Engineer: This site puts greasy side chains (leucine, isoleucine, proline and valine) among acids and amides, on helices and neighboring loops. How does a binder cover the nonpolar parts while still satisfying the polar ones? The target is a heavy-metal-associated domain-containing protein from Verrucomicrobiota, and the binder is a nanobody, numbered sequentially along its chain.

Target sequence: MMIEIEVYAPGLRAESRLLELRGQMDLIPQVRYKVDTHHELVYFELDEPTEVSMKDVMEVFTNIGLQPRLVGQVPEELV

Starting nanobody: QVQLQESGGGLVQAGGSLRLSCAASGNIDSFIAMGWYRQAPGKEREFVAAISRGGSTNYADSVKGRFTISRDNAKNTVYLQMNSLKPEDTAVYYCASPIPLYWGQGTQVTVSS

Here is the predicted structure of the unmutated complex.
């Protein structure tokens, strides 16, 4: 079972921002992620049960200076 | 206000072992994960290992089977057991926590041939 999250983060395709994203995400083994650099999207996959909240997911981006937007609704597992 | 302090580095002969420790100023259960990066002179920072609050682990391919990350909540500490060390493992090892990314000051590991 897994929870899927898609985040749009304008500005992410800048190389410095991609490196900052990777630097945080590699430390979080409970989360798998894929980056669509061209469309500036990140897809997250979380196993259930998850230690990761929606706040954690969004903070990955705000902490590197981006304004992320969730694509779709907040998954109930993360409310 | 996360404070991370590494220890356990030193000089070791190839094939030897070291155990690094990372003491955190706060309760390590408050971090969703903790881990290690390393940086050799003239090279970019390289991910080494991470452990989640729930105990899931991730390792760089270059260290799988040789290094083991673990945590001890009672001691508020994360450990990196490094076995079968190679000269290529020579680097400053940094303890780190994500969200936001914090780093300790680093501990030098030198592996002689």
């Amino acid at each position: 079972m897994m929870i899927e999250i898609e985040v749009y983060a304008p500005g992410l395709r800048a190389e410095s921002r991609l490196l900052e994203l990777r630097g945080q995400m590699d430390l979080i083994p409970q989360v798998r992620y894929k980056v669509d650099t061209h469309h500036e999207l990140v897809y997250f996959e979380l196993d259930e049960p998850t230690e990761v909240s929606m706040k954690d997911v969004m903070e990955v981006f705000t902490n590197i200076g981006l304004q992320p937007r969730l694509v779709g609704q907040v998954p109930e597992e993360l409310v | 206000q996360v404070q991370l302090q590494e220890s356990g580095g030193g000089l070791v002969q190839a094939g030897g072992s070291l155990r690094l420790s990372c003491a955190a100023s706060g309760n390590i259960d408050s971090f969703i994960a903790m881990g290690w990066y390393r940086q050799a002179p003239g090279k970019e920072r390289e991910f080494v290992a991470a452990i989640s609050r729930g105990g899931s682990t991730n390792y760089a391919d270059s260290v799988k089977g040789r290094f083991t990350i673990s945590r001890d909540n009672a001691k508020n500490t994360v450990y990196l057991q490094m076995n079968s060390l190679k000269p290529e493992d020579t680097a400053v090892y940094y303890c780190a926590s994500p969200i936001p990314l914090y780093w300790g000051q680093g501990t030098q590991v030198t592996v002689s041939s």

Analyst: Every structure and binding change here is a computational prediction, not an observation. At the start, the nanobody's framework residues Y37 and F47 lie against the target's helix at G23, D26 and L27. CDR1 and CDR2 meet the target's loops at I28 to Q30 and E51, while CDR3 reaches its helical residues, including Q24, E59 and N63.

Engineer: What does P100→Y do in CDR3?

Analyst: Predicted affinity falls sharply. The proline rests against the target's N63, but with tyrosine there is no reliable bound structure to inspect. The ring may be too large, or the loop may need proline's rigidity.

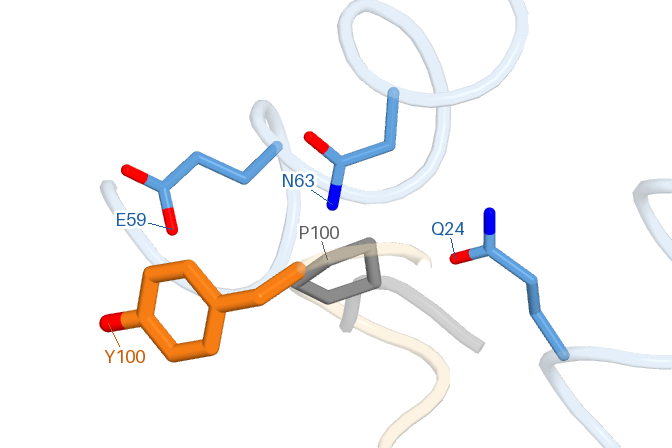
P100→Y is shown with target Q24, E59 and N63, with the old side chain gray, the new one orange and target residues blue. Dashes in these pictures mark polar contacts in a single prediction; the discussion ignores those that don't recur across predictions.

Engineer: And T57→Y, in CDR2?

Analyst: Predicted affinity is essentially unchanged. Threonine and tyrosine both only graze the target's P29, so the ring finds little to cover. The binder's L101 picks up contact with target Q24, to no evident benefit. The starting design remains the current lead.

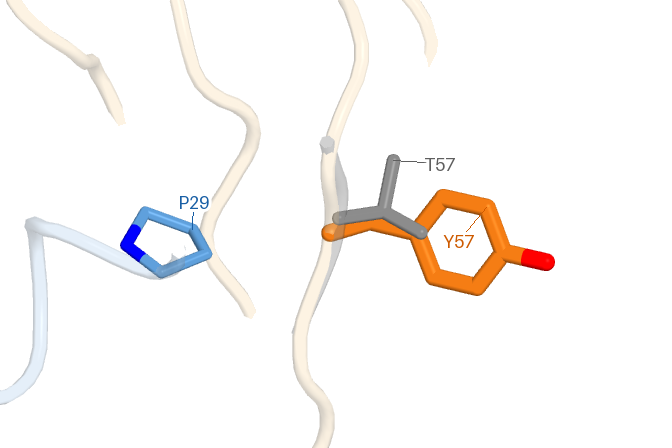
T57→Y is shown beside target P29.

Engineer: What about I99→L in CDR3?

Analyst: It is expected to be neutral. Leucine keeps the backbone hydrogen bond to the target's Q24 and the packing against I28, D56 and V60. It loses E59, while the binder's L101 gains Q24. A similarly sized aliphatic side chain seems to serve about as well, and isoleucine stays.

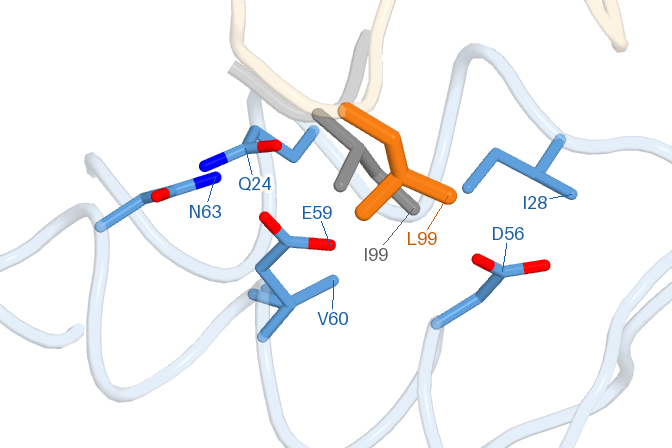
I99→L is shown among target Q24, I28, D56, E59, V60 and N63.

Engineer: Suppose CDR2 takes a negative charge, with S56→D.

Analyst: There is no appreciable predicted change. Serine skims the target's P29, and aspartate skims P29 and Q30 without forming a hydrogen bond or salt bridge. The substitution is not kept.

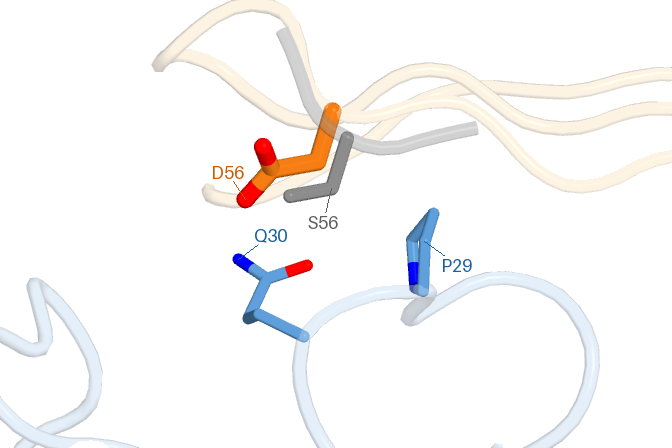
S56→D is shown near target P29 and Q30.

Engineer: How does I32→L/S56→L fare, spanning CDR1 and CDR2?

Analyst: It brings a predicted gain and becomes the current lead. The binder's I32 packs only against target I28, whereas L32 also reaches Q30, E51, V52 and D56, keeping the backbone hydrogen bond to Q30. The binder's L56 settles onto P29 and Q30.

Elsewhere, binder N58 gains a hydrogen bond to the backbone of target D26, and P98 and L101 engage target N63, although A96 loosens from target L27 and I99 from I28. Broader coverage of the target's loops is a plausible explanation, but neither substitution can take the credit alone.

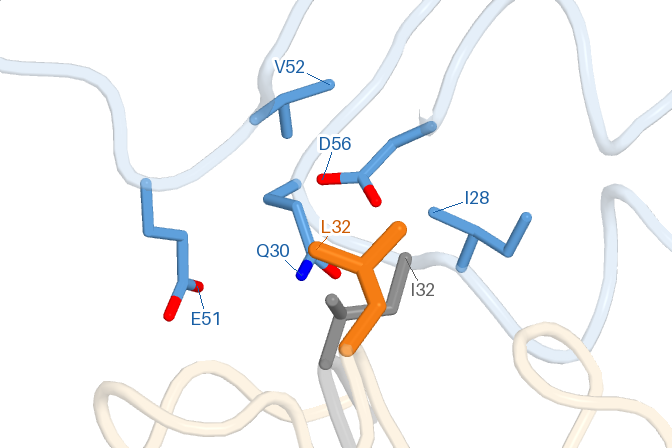
I32→L is shown with target I28, Q30, E51, V52 and D56.

Engineer: With both leucines in place, what does P98→T do in CDR3?

Analyst: It is expected to hurt. Proline lies against the target's Q24, L27 and I28, and its backbone hydrogen-bonds to N63. Threonine keeps L27 and I28 and forms a hydrogen bond to Q24, but the N63 bond goes, as does binder L32's packing on target Q30. The new bond apparently cannot replace proline's shape and backbone restraint.

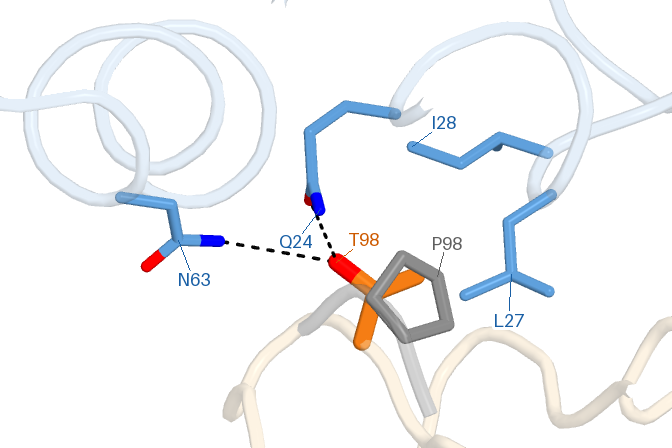
P98→T is shown with target Q24, L27, I28 and N63.

Engineer: What if the CDR1 leucine becomes polar, L32→Q?

Analyst: That gives a large predicted loss. Glutamine retains the backbone hydrogen bond to the target's Q30 but none of leucine's packing. Binder R53 also loses its bond to the backbone of target E51, and P98 and L101 let go of target N63, though I99 regains I28. Despite its polar neighbors, this spot seems to suit a hydrocarbon, which can lie against I28, V52 and the carbon portions of the polar side chains.

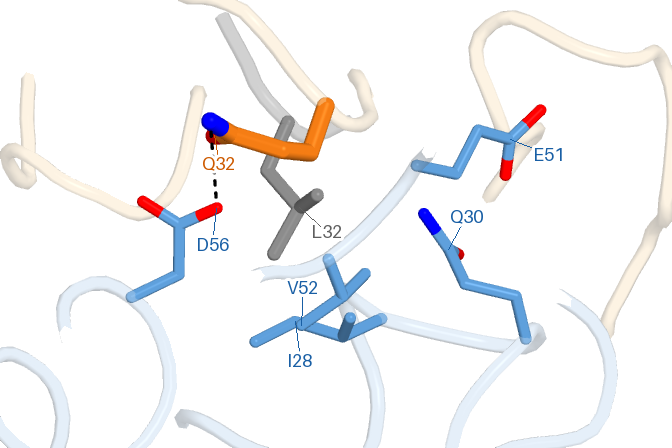
L32→Q is shown with target I28, Q30, E51, V52 and D56.

Engineer: How about G54→N in CDR2?

Analyst: Predicted affinity falls. Glycine's backbone hydrogen-bonds to the target's E51, whereas asparagine hardly reaches that residue. Binder R53 loses its bond to the E51 backbone and L32 slips off target I28, while S52 gains contact with target Q30. Glycine probably allows a close approach that a side chain disturbs.

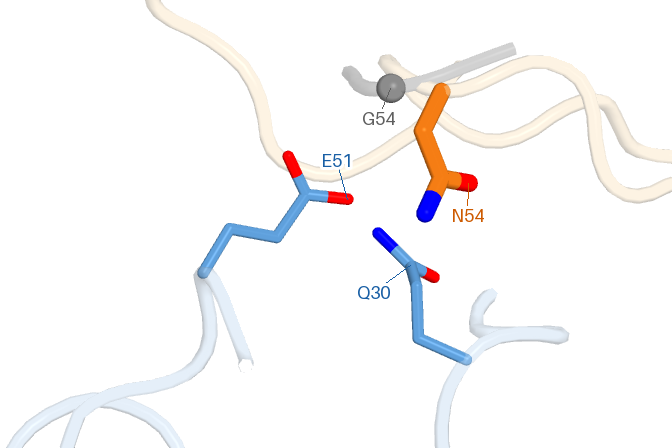
G54→N is shown near target Q30 and E51.

Engineer: And an aromatic ring in that loop, L56→F?

Analyst: The result is a predicted loss. Phenylalanine covers the same target residues as leucine, P29 and Q30, and binder S52 adds contact with Q30. These contacts do not explain the drop. Leucine stays.

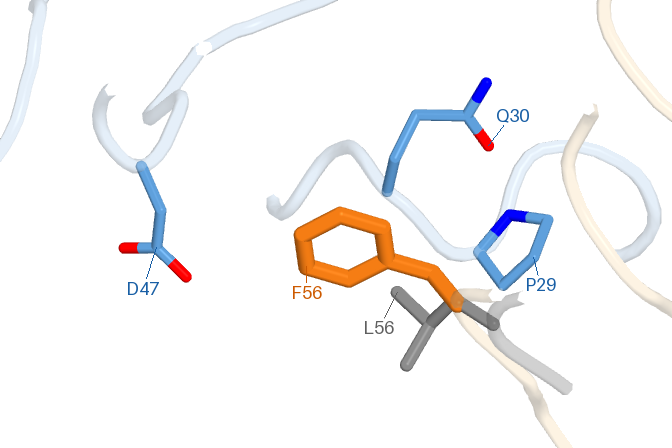
L56→F is shown with target P29, Q30 and D47.

Engineer: What happens with S52→Q, also in CDR2?

Analyst: It is expected to hurt badly. Serine sits against the target's P29 and hydrogen-bonds to E51, while the glutamine variant yields no trustworthy complex. My inference is that the longer side chain has no room between CDR2 and the target's loops.

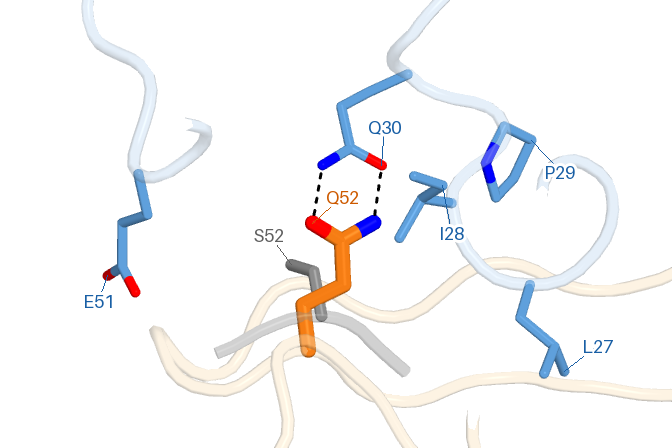
S52→Q is shown with target L27, I28, P29, Q30 and E51.

Engineer: Back in CDR3, what about P98→S?

Analyst: Predicted affinity drops. Serine still meets the target's L27 and I28 but gives up Q24 and the backbone bond to N63. Binder L32 and L56 both lose their packing on target Q30, although S52 gains it and I99 gains I28. With threonine also unfavorable, proline may be holding a loop shape that supports the wider interface.

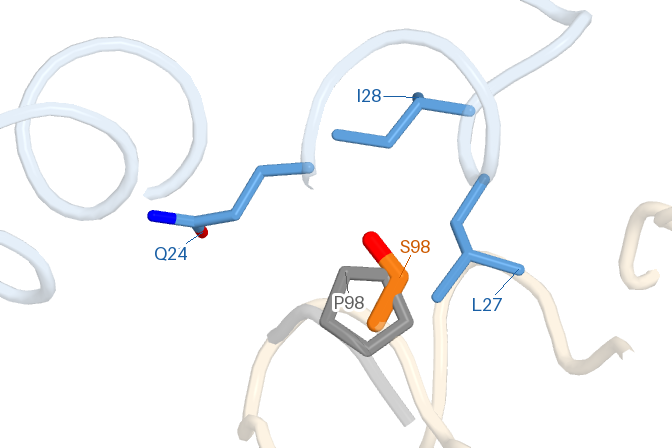
P98→S is shown with target Q24, L27 and I28.

Engineer: What does removing a side chain do, with S52→G?

Analyst: Predicted affinity rises, and this variant becomes the current lead. Glycine gives up serine's packing on the target's P29 and its hydrogen bond to E51, and only brushes P29, Q30 and E51. No new contact accounts for the gain. Taken with the glutamine result, it suggests that space or backbone freedom is worth more here than the hydrogen bond.

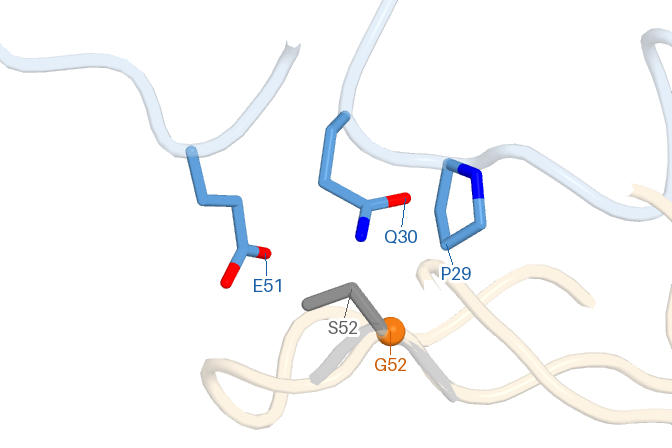
S52→G is shown near target P29, Q30 and E51.

Engineer: On that background, how does L32→F/G54→H do?

Analyst: Predicted affinity falls steeply, and no dependable binding arrangement emerges. In the current lead, L32 nestles among the target's I28, Q30, E51, V52 and D56, and G54 bonds to E51 through its backbone. Either ring could crowd this region. The asparagine result makes position 54 a suspect, but the two effects cannot be separated.

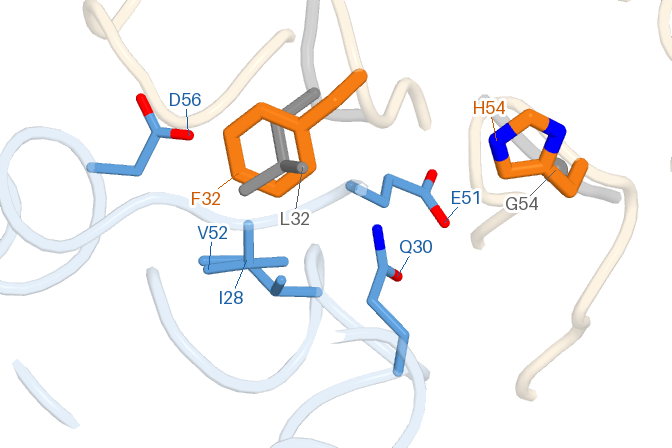
L32→F/G54→H is shown with target I28, Q30, E51, V52 and D56.

Engineer: What about shortening a CDR3 side chain, I99→A?

Analyst: That is a predicted loss. Isoleucine lies against the target's D56 and E59. Alanine loses both, making backbone hydrogen bonds to Q24 and N63 instead. Binder P98 gains target Q24, but L32 loses its packing on Q30, E51 and V52. The larger side chain may help seat the nanobody so that CDR1 also fits.

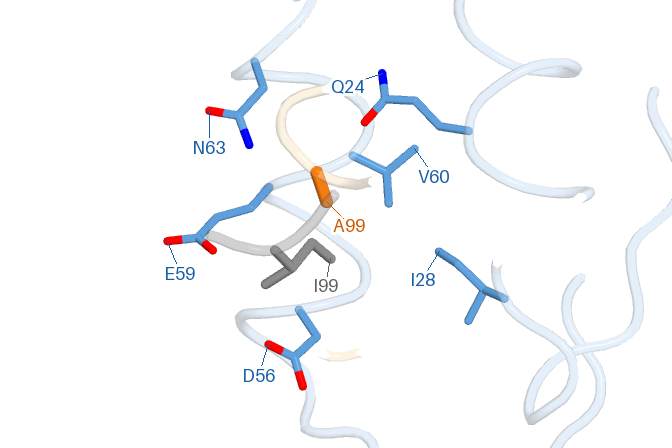
I99→A is shown among target Q24, I28, D56, E59, V60 and N63.

Engineer: And A96→V, at the base of CDR3?

Analyst: It is expected to help. Alanine scarcely reaches the target's L27, while valine packs against it with no other contact changing. The added methyl groups likely fill a gap beside a nonpolar residue already flanked by the binder's Y37 and P98. The current lead now carries V96 along with L32, G52 and L56.

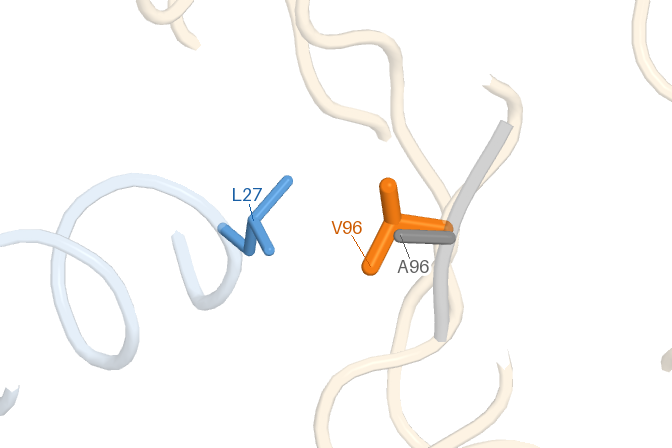
A96→V is shown beside target L27.

Engineer: What does I99→F do to that design?

Analyst: It causes a large predicted loss. Isoleucine here contacts the target's I28, D56 and E59. Phenylalanine keeps I28 and E59 and adds Q24, V60 and N63, but leaves D56. Binder L101 loses target N63, while R53 gains E51. So touching more residues need not mean a better fit. With leucine tolerated and alanine unfavorable, the position seems to prefer a medium-sized aliphatic group.

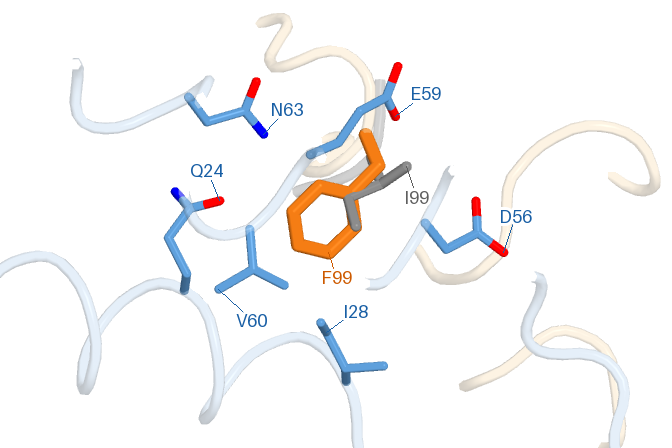
I99→F is shown among target Q24, I28, D56, E59, V60 and N63.

Engineer: How does T57→L fare in CDR2?

Analyst: Predicted affinity holds steady. Leucine, like threonine and tyrosine, makes only glancing contact with the target's P29. This side chain appears peripheral, and threonine stays.

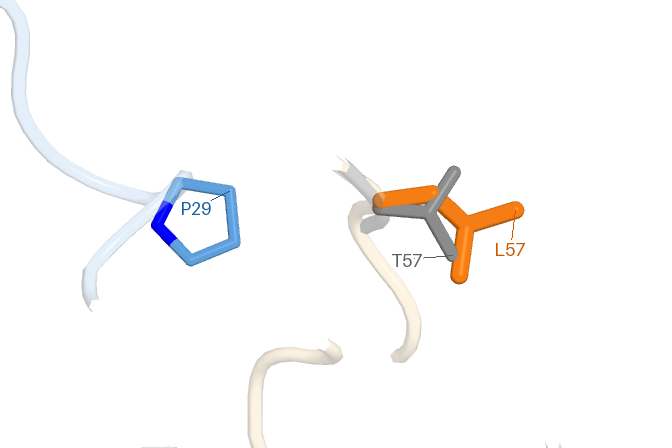
T57→L is shown beside target P29.

Engineer: And a positive charge next door, L56→R?

Analyst: It is expected to make little difference. Arginine keeps leucine's contact with the target's P29, loses Q30 and forms a salt bridge with D47, while binder I99 gains target V60. However, the arginine also comes close to the target's R32, and that repulsion may offset the attraction. Leucine is retained.

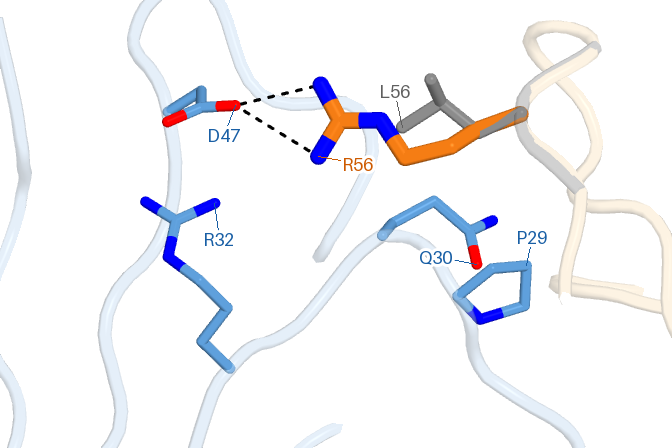
L56→R is shown with target P29, Q30, R32 and D47.

Engineer: Which design comes out best overall?

Analyst: The one carrying I32→L/S52→G/S56→L/A96→V. Its predicted affinity is far above that of the starting nanobody, though confidence in the modelled interface is only moderate.

Final nanobody: QVQLQESGGGLVQAGGSLRLSCAASGNIDSFLAMGWYRQAPGKEREFVAAIGRGGLTNYADSVKGRFTISRDNAKNTVYLQMNSLKPEDTAVYYCVSPIPLYWGQGTQVTVSS

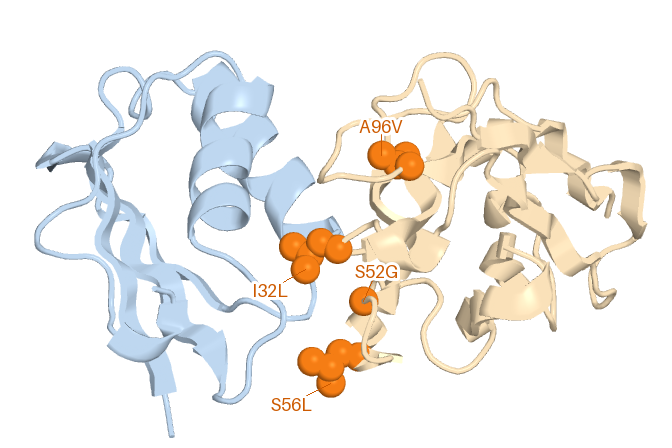
The whole final complex is shown with the target pale blue, the binder pale orange and the side chains that differ from the start as orange spheres.

Engineer: So what does this target want from a binder?

Analyst: The predictions favor closely fitted nonpolar packing, supported by hydrogen bonds that involve backbone atoms. The target's L27 is covered by the binder's Y37, F47, A50, V96 and P98, with valine preferred to alanine at 96 and proline to serine or threonine at 98. Binder Y37 and N58 bond to the target backbone at G23 and D26, although neither is varied here.

On the binder, the predictions also favor leucine at 32, between the target's I28 and V52, a medium aliphatic side chain at 99, and proline over tyrosine at 100. CDR2 does best with glycine at 52 and 54, close to the target's E51. Position 56 accepts leucine or arginine, and 57 is indifferent to the changes tried.

They argue against glutamine at 32, larger side chains at 52 or 54, alanine at 99, and aromatic rings at 56, 99 or 100. A new hydrogen bond or salt bridge is not enough for a predicted gain here, and size and shape appear to matter more.